A binder at this site on the RelE/ParE family toxin from Flavobacteriia, part of a type II toxin-antitoxin system, had to meet two kinds of chemistry at once. The largely helical surface presented acidic and polar side chains, which are costly to strip of water, alongside hydrophobic ones from the helices and a strand.

The target sequence was: MKSFSIRVLKSAVADLDEAYEYYTDINPKLGERFIKIVNATINDLKKYPYYQIRYDSFRMKVINKFPYVIHYTLDEKKQIVFIYGIRNSYQNPKKYPKV

The starting nanobody was: EVQLVESGGGLVQPGGSLRLSCAASGFTDSVEKDSWVRQAPGKGLEWVSYIGRSGRVKNYADSVKGRFTISRDNSKNTLYLQMNSLRAEDTASYYCAREELLLGPRIVWGQGTLVTVSS

All structures and binding outcomes here were computed, and none was measured. A script chose the changes, and each design was compared with the parent sequence, meaning the best one up to that point.

The first design carried S30R/L102M. Binder S30, in CDR1, had only grazed target V13, while L102, in CDR3, rested against target V8 and L16. The pair was predicted to be very harmful. No reliable binding arrangement emerged, so there were no contacts to show which change was responsible.

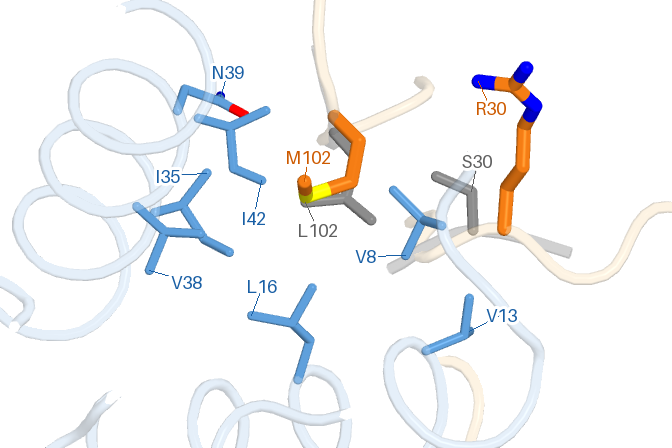
L102M and S30R near target V8, V13 and L16, with old side chains gray, new ones orange and target residues blue. Throughout, dashed lines are the polar contacts of just the one model drawn; some don't hold up in repeat predictions, and the text doesn't count them.

D29L/K33R altered CDR1, where D29 lay against target K10 and V13 and K33 brushed target Y20. This was predicted to be harmless but no advance, and the parent sequence stayed. Binder L29 kept both neighbours, R33 hydrogen-bonded to target Y20 and paired with target E32, and R53 gained a salt bridge to target D17. Such charge pairs may only have repaid the cost of displacing water.

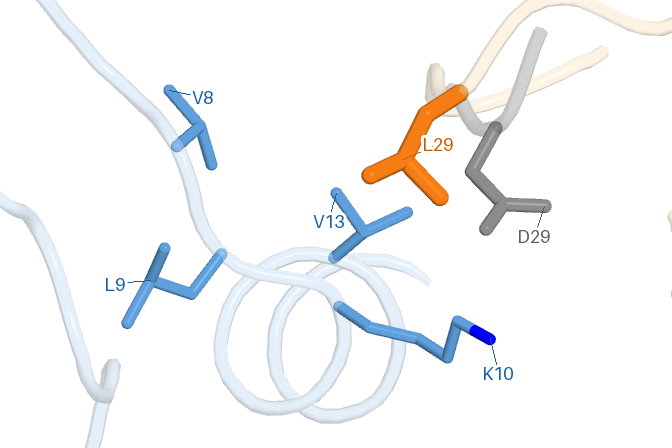
D29L beside target K10 and V13.

In V57R/L103V, the old CDR2 valine had contacted target E21 and D25, and the CDR3 leucine target I6 and I42, with a backbone hydrogen bond to target N39. The design was predicted to be harmful and was dropped. Binder R57 made a salt bridge with target D25, but V103 no longer reached target I6, and V31 left target I35. Lost hydrophobic contact plausibly outweighed the new charge pair.

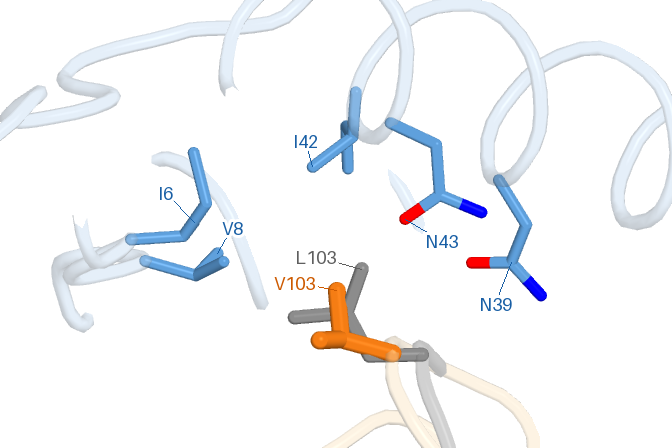
L103V among target I6, N39 and I42.

L103T, on its own, replaced that same leucine against target I6 and I42 with a small polar residue. It was predicted to be severely harmful. The nanobody could no longer be placed with confidence, which suggested that this patch needed the reach and nonpolar surface of leucine.

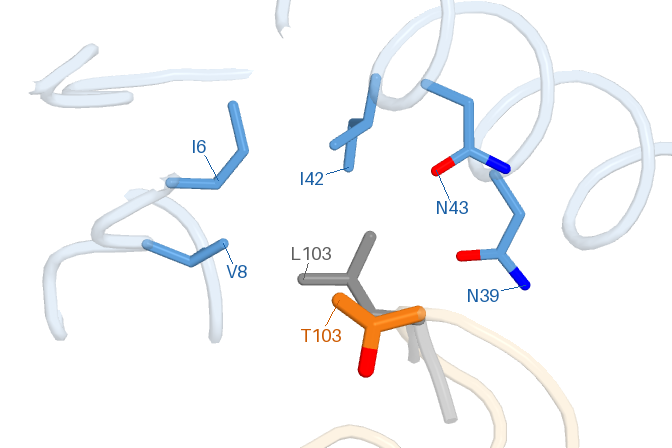
L103T with target I6, V8 and I42.

G52L added a side chain in CDR2, where glycine had scarcely met target E21. The change was predicted to be helpful and entered the parent sequence. The leucine lay across target Y20, E21 and T24, probably filling vacant space against the helix, and the gain came even though binder V31 lost target I35.

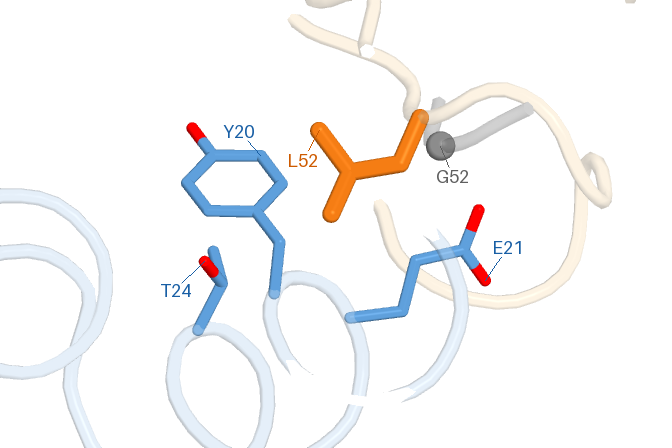
G52L facing target Y20, E21 and T24.

L52N/R53V exchanged that leucine along with binder R53, which had leaned on target D17 and made a backbone hydrogen bond to target E21. Together they were predicted to be very harmful. Binder N52 hydrogen-bonded to target D17 but gave up target Y20 and T24, while V53 retained only its D17 contact. Uncovering the helix and removing a positive charge beside acidic residues could both have contributed.

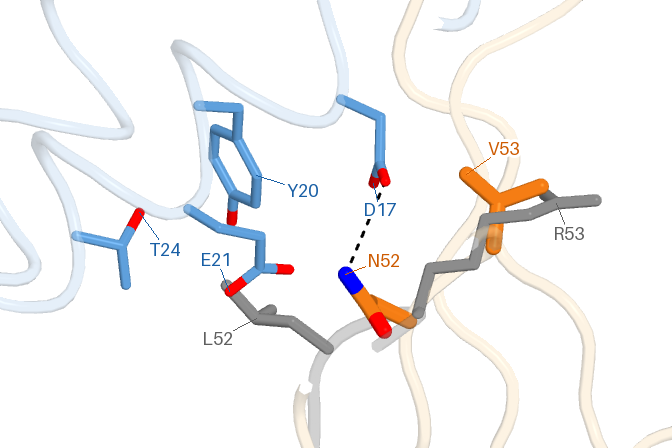
L52N and R53V beside target D17, Y20, E21 and T24.

R53G/L103W took the arginine away from target D17 and E21 and enlarged the leucine at target I6 and I42. The combination was predicted to be highly harmful. Binder G53 hardly reached the target, and W103 kept the backbone bond to target N39 without the hydrophobic contacts. The indole may have been too bulky, though its effect was not separated from the glycine's.

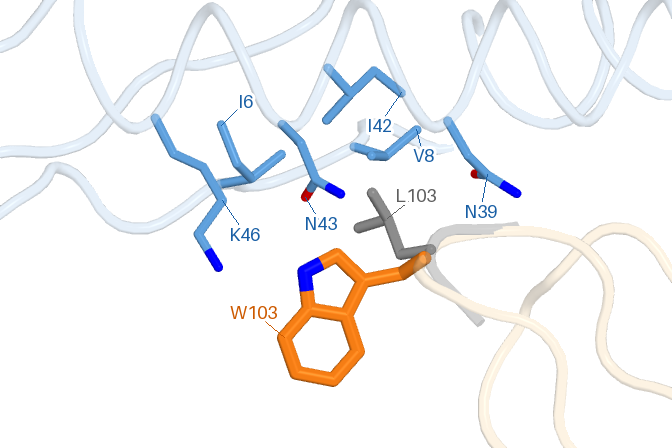
L103W near target I6, N39 and I42.

L52I/L101V put beta-branched residues in place of two leucines touching target Y20, the first also covering target E21 and T24. This was predicted to be harmful. Both kept their partners, and binder V101 added target I35, while R53 and S54 lost backbone bonds to target E21. The loops may have shifted, but the contacts gave no firm explanation.

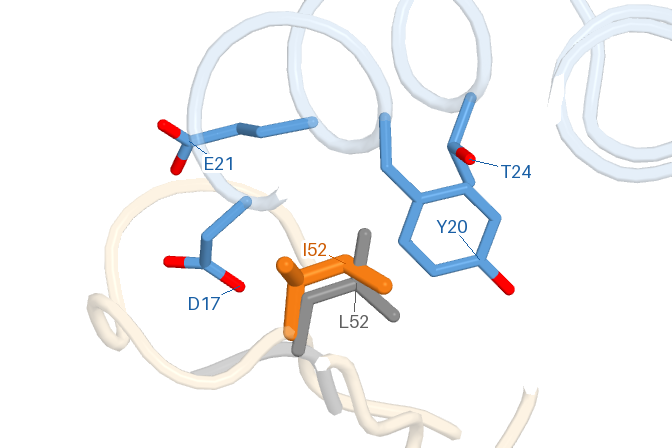
L52I against target Y20, E21 and T24.

L101Y/L103F brought aromatic rings into CDR3, where L101 had met target Y20 and L103 target I6 and I42. The pair was predicted to be harmful. Both backbone bonds to target N39 survived and binder Y101 gained target I35, but F103 traded target I42 for V8. Flat rings perhaps fitted this surface less well than leucines.

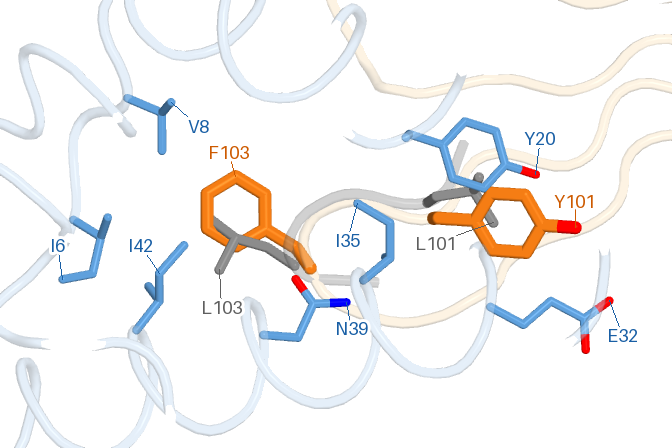
L103F and L101Y among target I6, V8, Y20, I35 and I42.

Y50W enlarged the CDR2 ring resting on target T24. Predicted to be harmless, it brought no gain and was not kept. Tryptophan touched the same threonine, and its extra surface apparently found nothing more to cover.

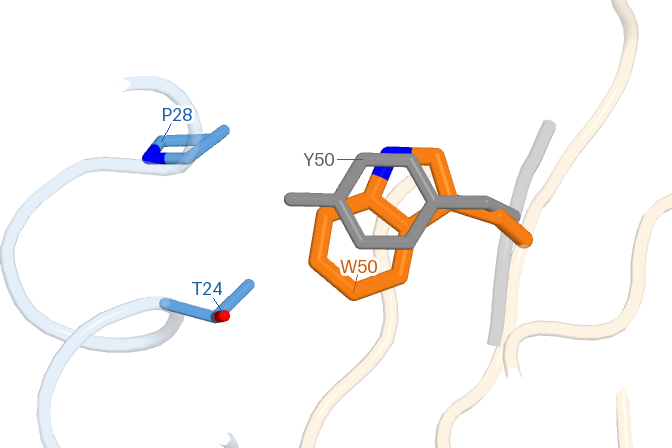
Y50W near target T24 and P28.

E32Y/R53K changed binder E32, at the fringe of target D17, and the arginine contacting target D17 and E21. This design was predicted to be helpful and became the parent sequence. Binder K53 preserved the arginine's contacts and added a salt bridge to target D17, whereas Y32 had no stable partner. Better charge pairing, removal of an acid near an acidic surface, or both could account for the gain.

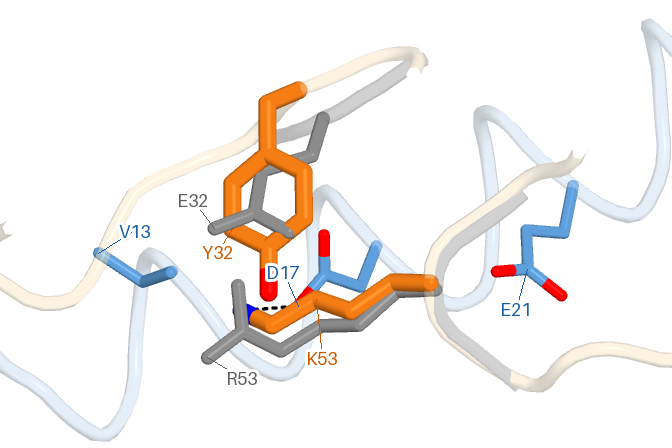
R53K and E32Y with target V13, D17 and E21.

S30N/G104E involved two marginal binder positions, S30 skimming target V13 and D17 and G104 skimming target N39. The changes were predicted to be helpful, and both were carried forward. Binder N30 remained peripheral and E104 made no lasting contact, but D29 now settled on target V13 and L103 added target V8. The benefit may have come indirectly through loop shape, since the new side chains' own contacts did not explain it.

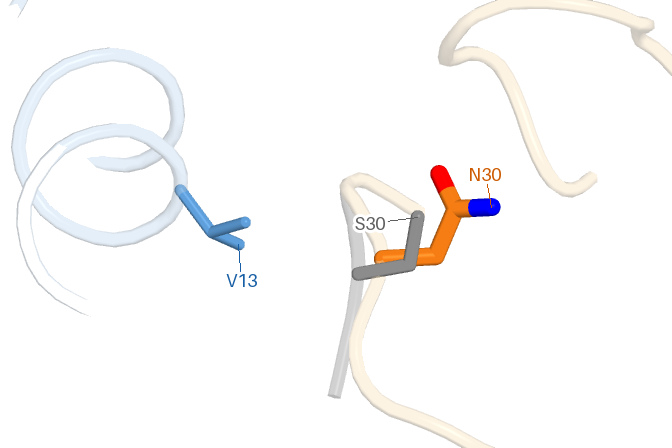
S30N next to target V13.

D29N/Y50S neutralised the aspartate on target V13 and removed the ring from target T24. The result was predicted to be harmless, leaving the parent sequence in place. Binder N29 held its contact while S50 lost touch with the target, so the tyrosine seemed to contribute little.

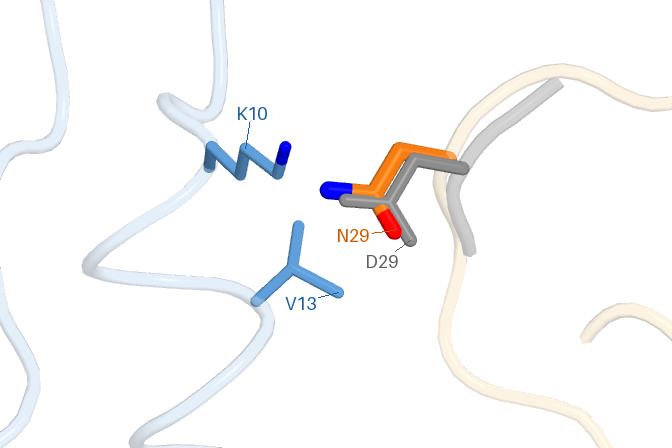
D29N near target K10 and V13.

With D29L/L102V, the same aspartate changed alongside the leucine spanning target V8 and L16. These were predicted to be neutral and were not adopted. Binder L29 added target K10, V102 kept only target L16, and L103 slipped from target V8 and I42. Gains in CDR1, including V31 against target D17, may have offset the losses in CDR3.

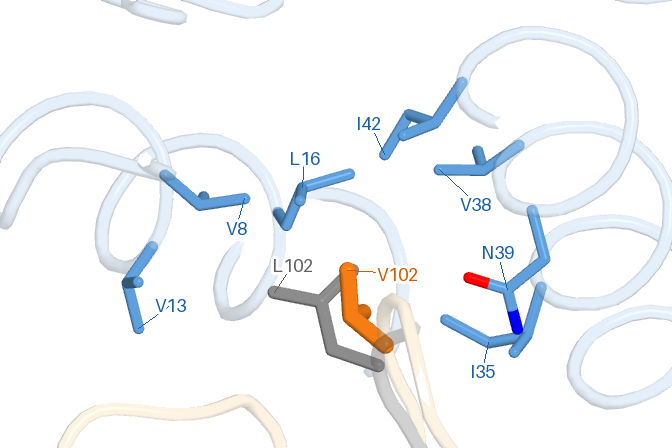
L102V among target V8, L16 and I42.

L52I/S54G altered the leucine over target Y20, E21 and T24 and the serine that hydrogen-bonded to target E21. The design was predicted to be harmless, without displacing the parent sequence. Binder I52 covered the same residues, and the backbones of G55 and R56 took over bonding to target E21, suggesting that the loop could satisfy this acid in more than one way.

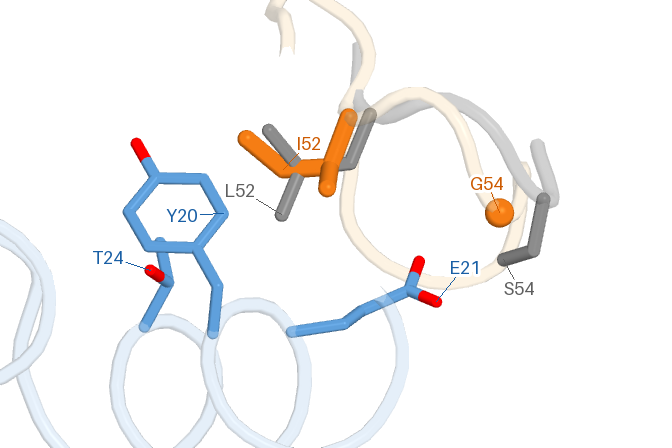
L52I and S54G beside target Y20, E21 and T24.

In Y32F/S54Y, the old tyrosine had lightly touched target Y20, and the serine was again bonded to target E21. The predicted effect was neutral, and neither change was kept. Binder F32 stayed at the edge, while Y54 lay along target D17, E18 and E21. Broader contact probably compensated for the lost hydrogen bonds.

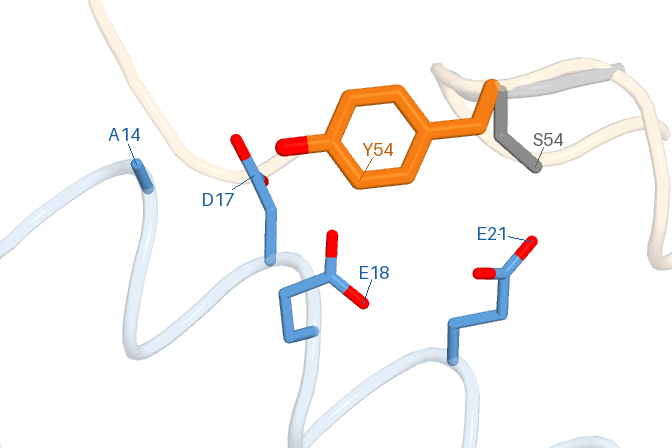
S54Y alongside target D17, E18 and E21.

D29Q/S54H replaced the aspartate on target V13 and the serine at target E21. It was predicted to be harmless but no better, so the parent sequence stood. Binder Q29 hydrogen-bonded to the backbone of target V8, H54 rested on target D17, and R56 paired with target D25. These gains seemed to balance the bonds lost at target E21.

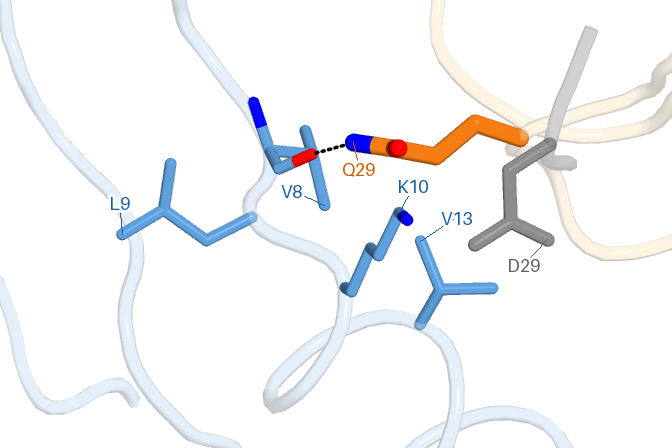
D29Q with target V8, K10 and V13.

Y32R/Y50F changed two binder tyrosines, one grazing target Y20 and the other lying on target T24. This pair was predicted to be harmful. Binder R32 engaged target Y20 and I35 and formed a salt bridge with target E32, and F50 added target P28. However, binder V31 lost target L16 and Y20, and binder E99 came close to the like-charged target E32. Disturbed hydrophobic packing and repulsion probably cost more than the new contacts returned.

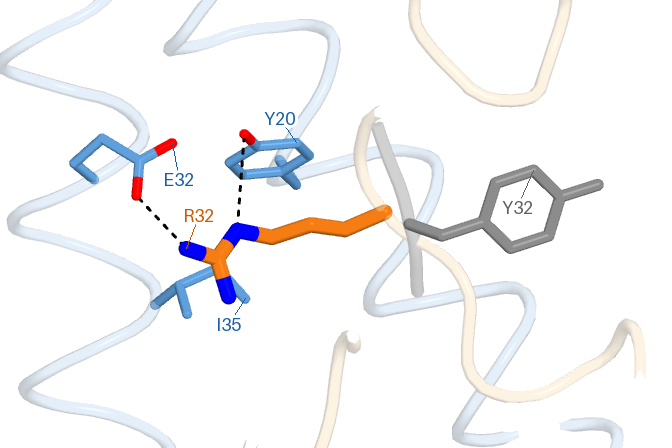
Y32R near target Y20, E32 and I35.

Y50N alone put a small amide where the ring had met target T24. It was predicted to be harmless, though not an improvement to keep. Binder N50 had no persistent contact and V57 also left target T24, which reinforced the inference that the ring was dispensable.

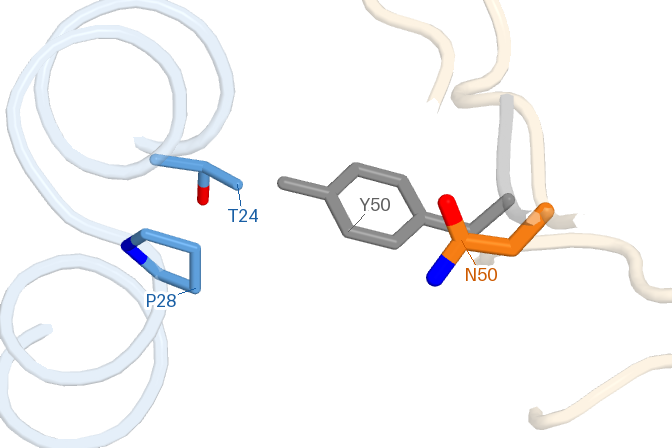
Y50N beside target T24 and P28.

The best design overall carried S30N/E32Y/G52L/R53K/G104E. It was predicted to be far better than the starting nanobody, with a confidently modelled interface.

Its sequence was: EVQLVESGGGLVQPGGSLRLSCAASGFTDNVYKDSWVRQAPGKGLEWVSYILKSGRVKNYADSVKGRFTISRDNSKNTLYLQMNSLRAEDTASYYCAREELLLEPRIVWGQGTLVTVSS

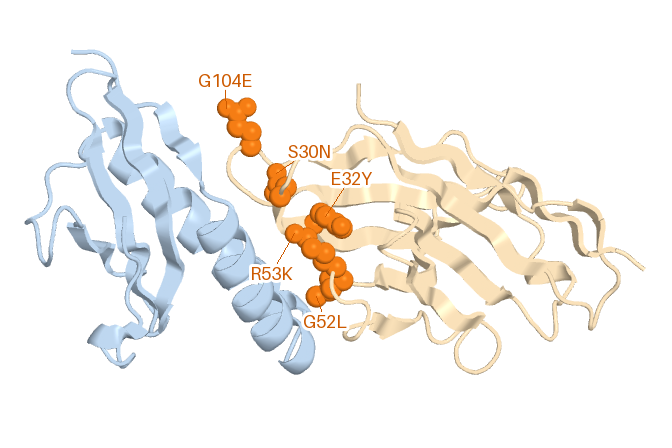
The whole final complex, with the target pale blue, the binder pale orange and side chains differing from the start as orange spheres.

For this target, the predictions favored aliphatic packing in CDR3 combined with close fit and positive charge in CDR2. Binder L101 covered target Y20, L102 met target V8 and L16, and L103 reached target I6, V8 and I42, while the loop's backbone bonded to target N39. In CDR1, V31 sat on target L16 and Y20. CDR2 did best with a leucine-sized hydrophobic residue at 52, over target Y20, E21 and T24, and lysine at 53 beside target D17, in a design that also lacked the acid at binder position 32. Binder positions 29, 50 and 54 accepted varied side chains.

The clearest thing to avoid was a small polar residue at binder position 103. Designs with valine or an aromatic there, with L101 replaced, or without the positive charge at 53 were also disfavored, although each carried a second change. Extra salt bridges were not favored when they came at the expense of existing hydrophobic contacts.